Interviewer: The target is a thiamine-binding protein domain-containing protein, or possibly one domain of it, with this sequence: MSENTAPNSAYAREIHVTLACPQPQVSVEKGKVIKGPTPDAERILAAVQGPIIEGIQARFGHQTGVSVSMGRRAEVKTVGKFKEKAGEVQEAVSEILEATFSDLDLD

The starting design is an 86-residue minibinder: MEREREREIEELLYRLKIVLRSTGNHRLYYIVQFAVENIRQLNSARNGGGREIRRRIFRVLFRILRRSDRRFLRILEEILRRILRE

The predicted pose of the binder on its target:
């Protein structure tokens, strides 16, 4: 059994990115339910995970642990001490995500 | 005047969605929905106007869609013109 002194990680700091997995859109037209395309979340995650990790580590240092996952809500969490303020970290990550999405091509 | 412009932009975005669905390219449709939702959620916690969020969304959509179909290009250019006039 582990003890209270277990090291939490080899990283001095961590950034955890959760991306929202949108549900198929649902609308009602002429009294009928219309359902949009089914999301392909696994394919998208596979395409963006590397570029996001690389972008974050280029910005914050390769000693920063990074995780990227899918979830119900988009979220950026930080662990450990950063030189930057929390808002600055979130903005930098948002810019990295937006750049990554702009280049997204699942072909 | 500002309300009218915003309504025009929303109408154009709706037209873009219809064109997107009409292509039958479900993967592209999902990519667009994924990008829009994540940009919206990540920026909603900031005290910022909806204008900045729409601007960020449009920049991403423009780069995703410009190479797909000329119908997207015409709609995207019209939206861009309205956004930039502000």
């Amino acid at each position: 059994m582990s003890e209270n002194t277990a090291p939490n990680s080899a990283y001095a700091r961590e950034i955890h990115v959760t991306l929202a997995c949108p549900q198929p859109q649902v609308s009602v037209e002429k009294g009928k339910v219309i359902k949009g395309p089914t999301p392909d979340a696994e394919r998208i995650l596979a395409a963006v995970q590397g570029p996001i990790i690389e972008g974050i580590q280029a910005r914050f240092g390769h000693q920063t642990g990074v995780s990227v996952s899918m979830g119900r809500r988009a979220e950026v969490k930080t662990v450990g001490k950063f030189k930057e303020k929390a808002g600055e970290v979130q903005e930098a990550v948002s810019e990295i995500l937006e750049a990554t999405f702009s280049d997204l091509d699942l072909d | 005047m500002e309300r009218e412009r915003e309504r025009e932009i929303e109408e154009l975005l709706y037209r873009l969605k219809i064109v997107l669905r009409s292509t039958g390219n479900h993967r592209l449709y999902y990519i667009v929905q994924f990008a829009v939702e994540n940009i919206r959620q990540l920026n909603s916690a900031r005290n910022g106007g909806g204008r900045e969020i729409r601007r960020r969304i449009f920049r991403v959509l423009f780069r995703i869609l410009r190479r797909s179909d000329r119908r997207f290009l015409r709609i995207l250019e019209e939206i861009l013109r309205r956004i930039l006039r502000e």

Where does it sit?

Designer: Its second and third helices cover a hydrophobic patch formed by target Leu19, Pro22, Ile44, Met70 and Phe101, with the target's acidic Glu91, Glu98 and Asp107 nearby. Every structure and every change in binding here is a prediction, not a measurement.

Interviewer: The first step makes the binder replacements Tyr29Met, Glu37Lys, Leu42Ala and Arg67Asn. What happens?

Designer: It scores about level with the start, which remains the parent sequence, the one the next step builds on. In helix 2, Lys37 settles against target Ala20 and Pro22, but Met29 loses target Pro37, and the small Ala42 gives up leucine's packing against target Ala74 and Glu75. Asn67, in helix 3, loses only a marginal contact. Gains and losses may cancel.

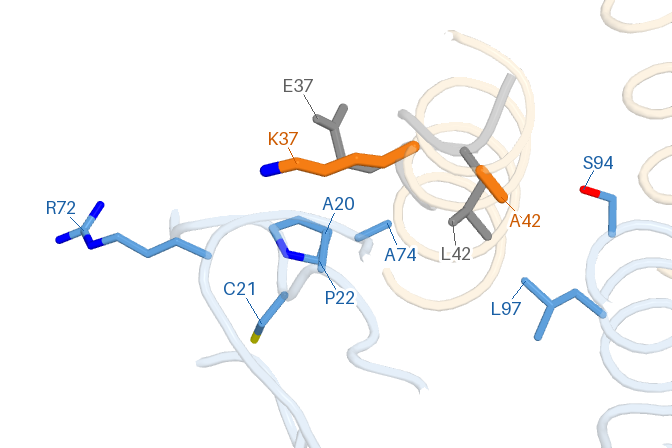
Leu42Ala and Glu37Lys near target Ala20, Pro22 and Ala74, with old side chains gray, new ones orange and target residues blue. These views use one predicted model apiece and draw its polar contacts as dashes; a bond that most other predictions lack is treated as absent in the text.

Interviewer: What about Asn38Leu with Ile64Met?

Designer: That scores far below the parent sequence, and the binder cannot be placed reliably. Asn38 normally lies against target Leu19, Ala20 and Phe101 and hydrogen-bonds to the Ala20 backbone. Leucine's side chain cannot make that bond, a plausible cause, though replacing Ile64, which rests on target Ser102, may also matter.

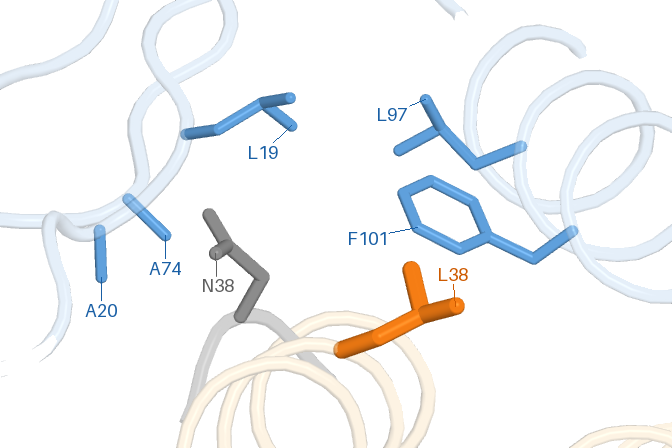
Asn38Leu near target Leu19, Ala20 and Phe101.

Interviewer: And Arg27Glu, Tyr29Trp and Arg56Gly?

Designer: This is expected to be a weaker binder. Glu27 turns a like-charge encounter with target Arg43 into a salt bridge, but sits near the negative target Asp107. Trp29 shifts from target Pro37 to Gln25. Gly56 gives up helix 3's salt bridges from that position to target Glu91 and Glu98, and glycine tends to destabilize helices, so it may account for the drop.

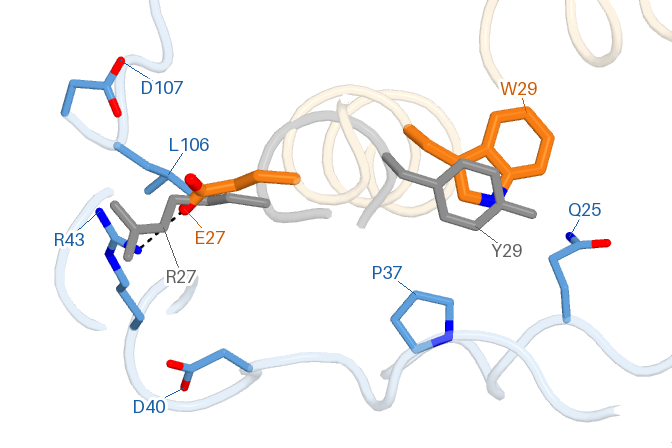
Arg27Glu and Tyr29Trp near target Gln25, Pro37, Arg43 and Asp107.

Interviewer: How do Phe34Tyr and Leu42Ala fare?

Designer: They are far inferior by the score, with no dependable docked arrangement. The binder's Phe34 reaches from helix 2 into the hydrophobic patch, where an added hydroxyl could be costly to bury. Since Leu42Ala is tolerated in the first step, tyrosine is the likelier cause.

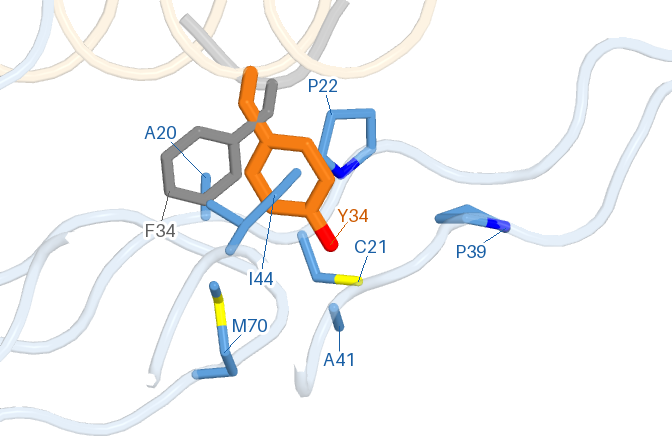
Phe34Tyr among target Pro22, Ile44 and Met70.

Interviewer: What comes of Glu37Arg, Leu42Tyr and Arg63Tyr?

Designer: The score is essentially unchanged, so they are not kept. Arg37 hydrogen-bonds to the backbone of target Arg72. Tyr42 reaches beyond leucine, to target Val76 and Leu97, and bonds to the backbone of target Thr18 and Glu75, while Tyr63 stays on target Ser102. However, binder residues 29, 30 and 35 lose their packing, perhaps offsetting those additions.

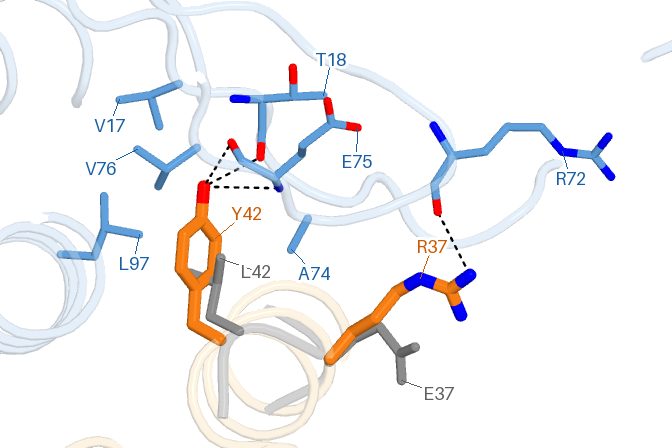
Leu42Tyr and Glu37Arg near target Thr18, Arg72 and Glu75.

Interviewer: Next are Phe34Asn, Leu42Trp, Val60Gln and Arg67Ala.

Designer: They score far below the parent sequence, and the model is too uncertain to show new contacts. Asparagine removes the ring from the hydrophobic patch, and glutamine puts a polar group where Val60 meets target Glu98 and Phe101. Lost hydrophobic contact is a reasonable guess, but no replacement is isolated.

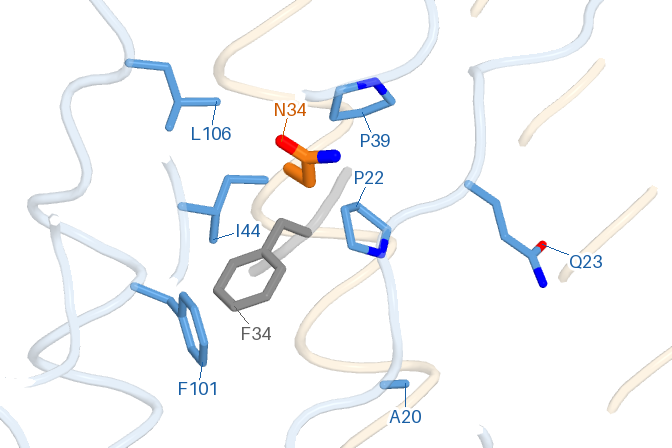
Phe34Asn near target Pro22, Ile44 and Phe101.

Interviewer: What about Phe34Glu, Ala35Asp and Arg56Leu?

Designer: A much weaker binder is expected, again with no trustworthy placement. Phe34 and Ala35 both lie against target Phe101, so acids there would probably bury charge on a nonpolar surface. Leu56 also cannot form arginine's salt bridges.

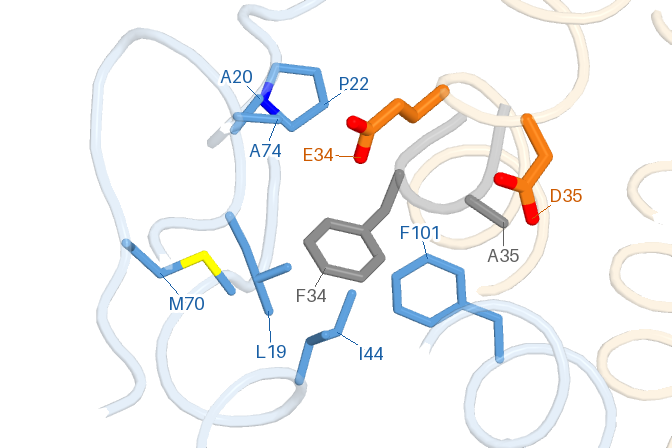
Phe34Glu and Ala35Asp, laid onto the parent sequence's pose, near target Leu19, Ile44 and Phe101.

Interviewer: And Tyr29Val with Val60Asn?

Designer: The pair scores on a par with the parent sequence, which stays. Val29 lets go of target Pro37, while Asn60 trades valine's packing for a hydrogen bond to the backbone of target Glu98. Both positions appear to allow some variation.

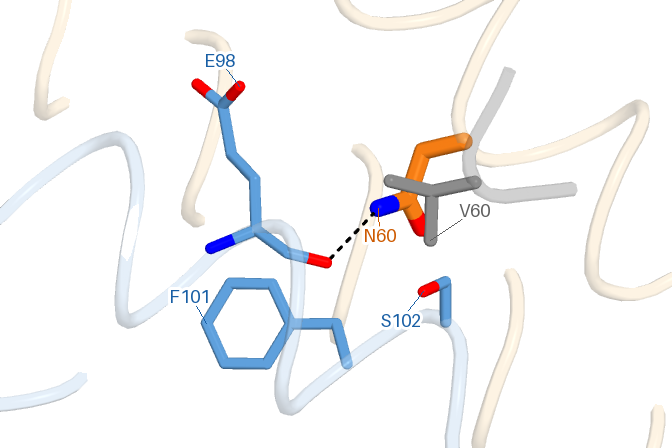
Val60Asn beside target Glu98, Phe101 and Ser102.

Interviewer: What do Tyr30Phe and Ser68Arg do?

Designer: They are superior by the score, and both enter the parent sequence. Tyr30 touches target Pro39, whereas Phe30, without the hydroxyl, lies along the target loop at Pro37, Thr38 and Pro39. In helix 3, Ser68 has no lasting contact, but the long, positive Arg68 forms a salt bridge with target Asp107. Either or both could explain the gain.

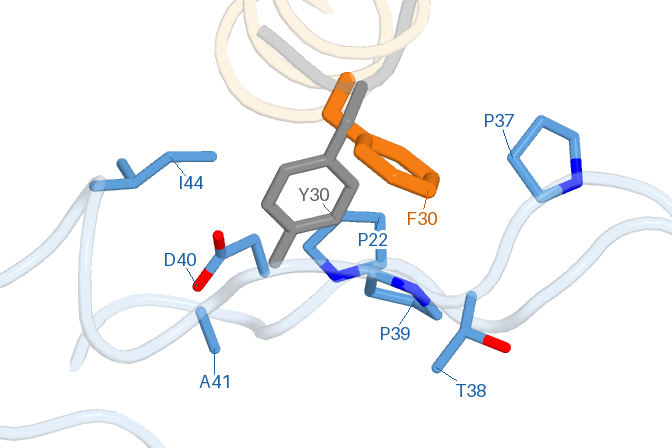
Tyr30Phe beside target Pro37, Thr38 and Pro39.

Interviewer: How about Arg27Tyr, Gln41Asn, Leu42Glu and Arg56Lys?

Designer: This step scores far below the new parent sequence. Tyr27 loses a hydrogen bond to the backbone of target Leu106, and the shorter Asn41 loses one to that of target Ala74. Glu42 leaves target Ala74 and Glu75 for Ser94. Lys56 also bonds to that serine, but lacks the bridges to target Glu91 and Glu98. These losses probably add up.

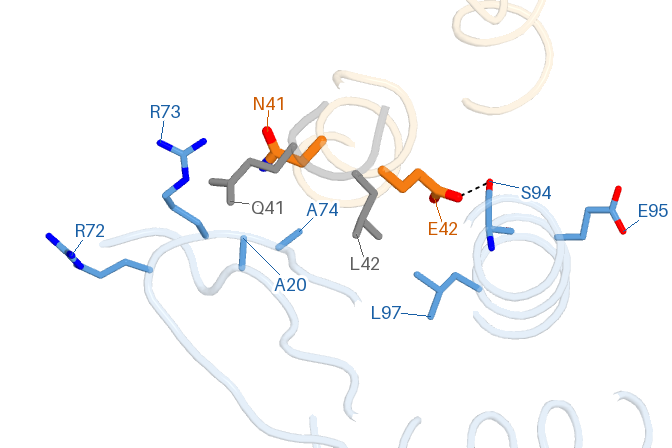
Leu42Glu and Gln41Asn near target Ala20, Ala74 and Ser94.

Interviewer: And Arg3Tyr, Phe30Ala, Gln41Gly and Arg46Gln?

Designer: The score hardly moves, and none is carried forward. Ala30 touches target Ile44 instead of the loop, Gly41 loses the bond to target Ala74, and Gln46 loses the salt bridge to target Glu91. Position 3, in helix 1, stays off the target. Binder Tyr29 picks up target Gln25 and Pro37, but the contacts don't fully explain why so much trimming is tolerated.

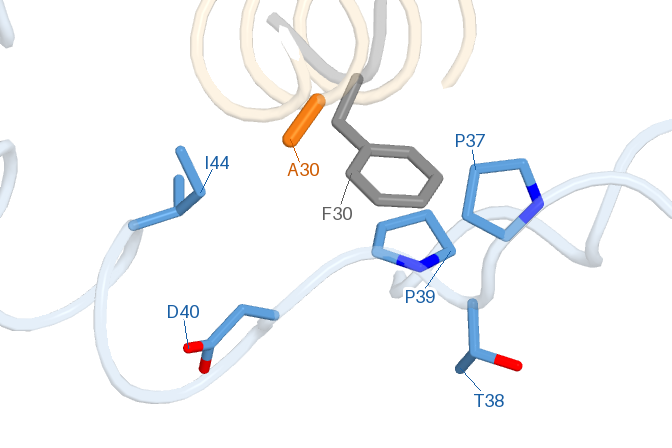
Phe30Ala near target Pro37, Pro39 and Ile44.

Interviewer: What happens with Arg3Tyr, Gly48Lys and Arg63Lys?

Designer: This scores above the parent sequence and takes its place. In the loop between helices 2 and 3, Lys48 makes a salt bridge to target Glu91, which glycine cannot offer. Lys63 keeps touching target Ser102 but drops a bridge to target Asp103, and Tyr3 has no stable contact. The added charge pair is a plausible source of the gain, though it is not tested alone.

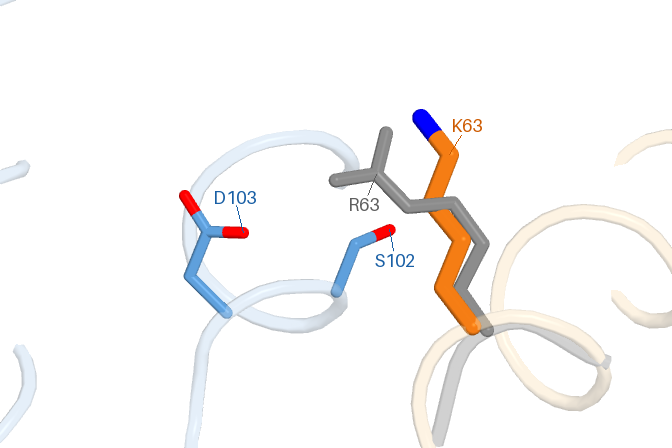
Arg63Lys beside target Ser102 and Asp103.

Interviewer: What of His26Phe, Arg27Leu and Asn38Met?

Designer: They are far inferior by the score, and no clear binding position emerges. In the parent sequence, His26 rests on target Pro37 and Arg27 sits near target Arg43. Methionine at 38, like leucine earlier, cannot supply asparagine's bond to target Ala20. That strengthens the suspicion that the bond matters, without proving it.

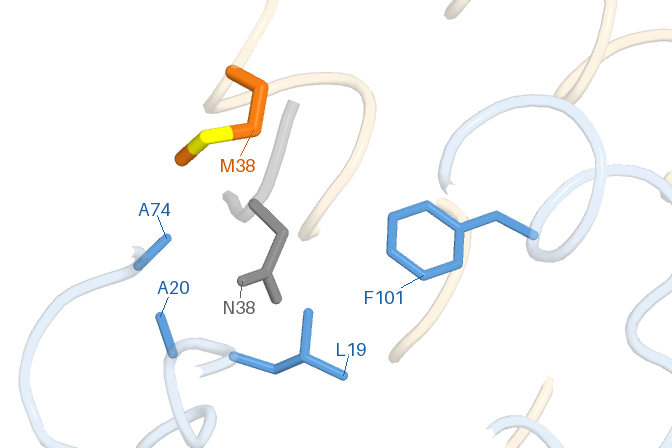
Asn38Met, laid onto the parent sequence's pose, near target Leu19, Ala20 and Phe101.

Interviewer: How do Gln33Glu, Asn43Leu, Arg46Gln and Gly50Asp fare?

Designer: The result is expected to be a stronger binder, and all four join the parent sequence. Gln46, late in helix 2, stays against target Gln90 and exchanges the bridge to target Glu91 for a hydrogen bond to target Ser94. Glu33 and Leu43 lose hydrogen bonds to the target's Gln23 backbone and Glu98, respectively, and only graze the surface. Asp50 has no steady contact. The contacts don't readily explain the gain; more stable helices are one possibility.

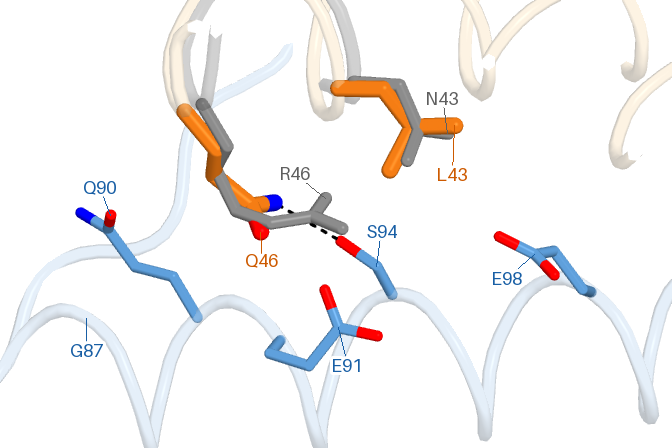
Arg46Gln and Asn43Leu near target Gln90, Glu91, Ser94 and Glu98.

Interviewer: Then Glu33Leu and Gln46Thr?

Designer: They score far below the parent sequence. Leu33 finds target Gln25, while the shorter Thr46 keeps target Gln90 but loses the bond to Ser94. Binder Asn38 and Ile39 also come away from target Phe101. Threonine's branched side chain suits helices less well, so it may unsettle helix 2, although Leu33 could contribute.

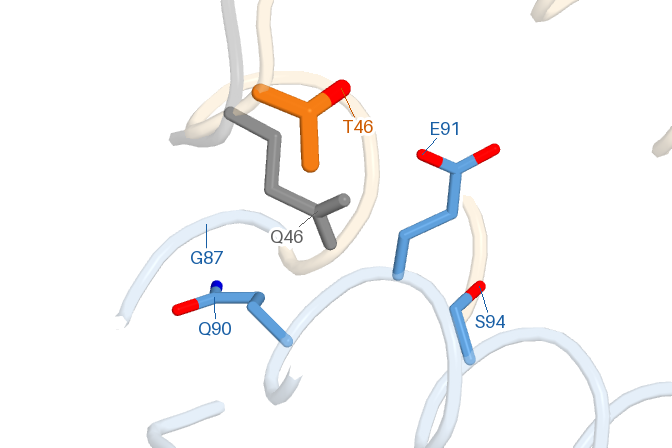
Gln46Thr near target Gln90, Glu91 and Ser94.

Interviewer: What about Ala45Ile and Arg67Lys?

Designer: They roughly tie with the parent sequence and are not retained. The larger Ile45 just brushes target Ala74 and Gln90, where alanine makes no regular contact. Neither side chain at 67 holds on to the target, so both positions seem peripheral.

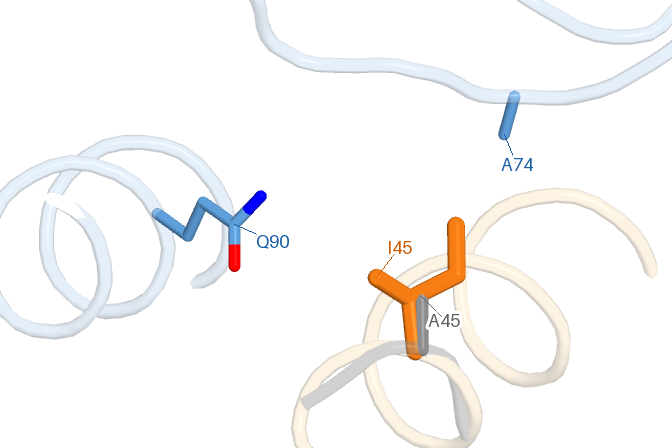
Ala45Ile near target Ala74 and Gln90.

Interviewer: And Glu33Phe with Gln41Asn?

Designer: That pair is inferior by the score. Glu33 skims target Pro22, while Phe33 finds no consistent partner. Asn41 this time keeps the backbone bond to target Ala74 and adds contact with target Arg73. The contacts give no clear reason, though an exposed aromatic ring could be unfavorable.

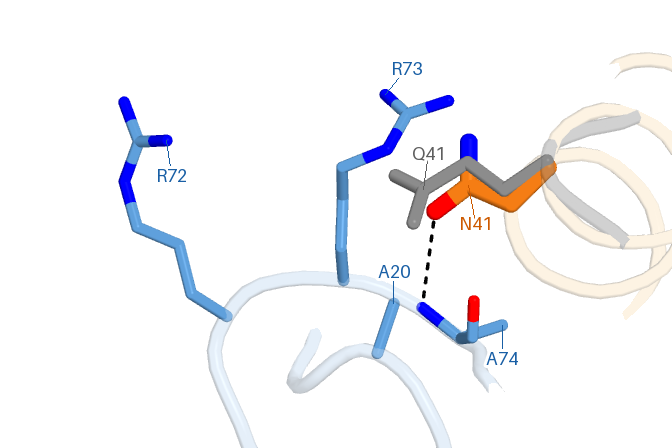
Gln41Asn beside target Arg73 and Ala74.

Interviewer: What do Tyr29Ser and Val60Arg give?

Designer: That variant is expected to be a much weaker binder. Ser29 loses tyrosine's hydrogen bond and packing with target Gln25. Arg60 gains salt bridges to target Glu95 and Glu98 but leaves Phe101, and binder Arg56 stops resting against target Glu98. Asn60 also gives up target Phe101 in an earlier step without harm, so arginine's bulk or the loss at 29 may matter more.

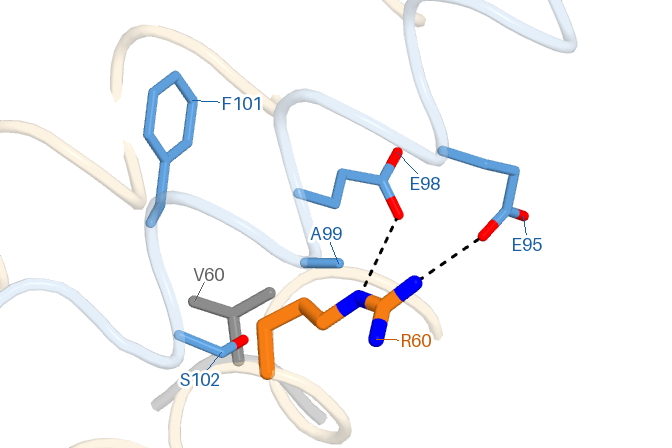
Val60Arg near target Glu95, Glu98 and Phe101.

Interviewer: Which design comes out best overall?

Designer: The one carrying Arg3Tyr, Tyr30Phe, Gln33Glu, Asn43Leu, Arg46Gln, Gly48Lys, Gly50Asp, Arg63Lys and Ser68Arg, which scores far above the start: MEYEREREIEELLYRLKIVLRSTGNHRLYFIVEFAVENIRQLLSAQNKGDREIRRRIFRVLFKILRRRDRRFLRILEEILRRILRE

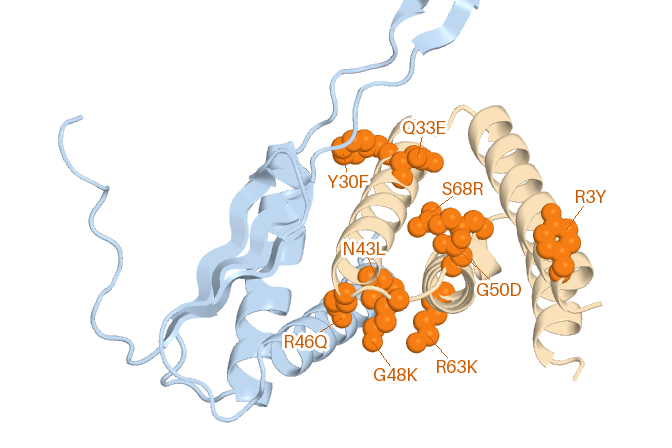
The whole final complex, with the target pale blue, the binder pale orange and side chains that differ from the start as orange spheres.

Interviewer: So what does this target want from a binder?

Designer: The predictions favor a nonpolar center on helix 2: Phe34 in the hydrophobic patch, Phe30 beside it, and Ala35 and Ile39 against target Phe101, joined by a compact Val60 from helix 3. They favor amide side chains for hydrogen bonds, with Asn38 and Gln41 reaching the target backbone at Ala20 and Ala74, and Gln46 reaching target Ser94. Around the edge, they favor positive Lys48, Arg56 and Arg68 facing the target's Glu91, Glu98 and Asp107.

Because replacements always come in groups, individual roles remain inferences. Still, the predictions argue against polar groups at binder position 34, hydrophobic replacements for Asn38, large hydrophobic residues at 33, and giving up Arg56. Extra salt bridges alone do not ensure a stronger predicted binder when packing and hydrogen bonds are lost elsewhere.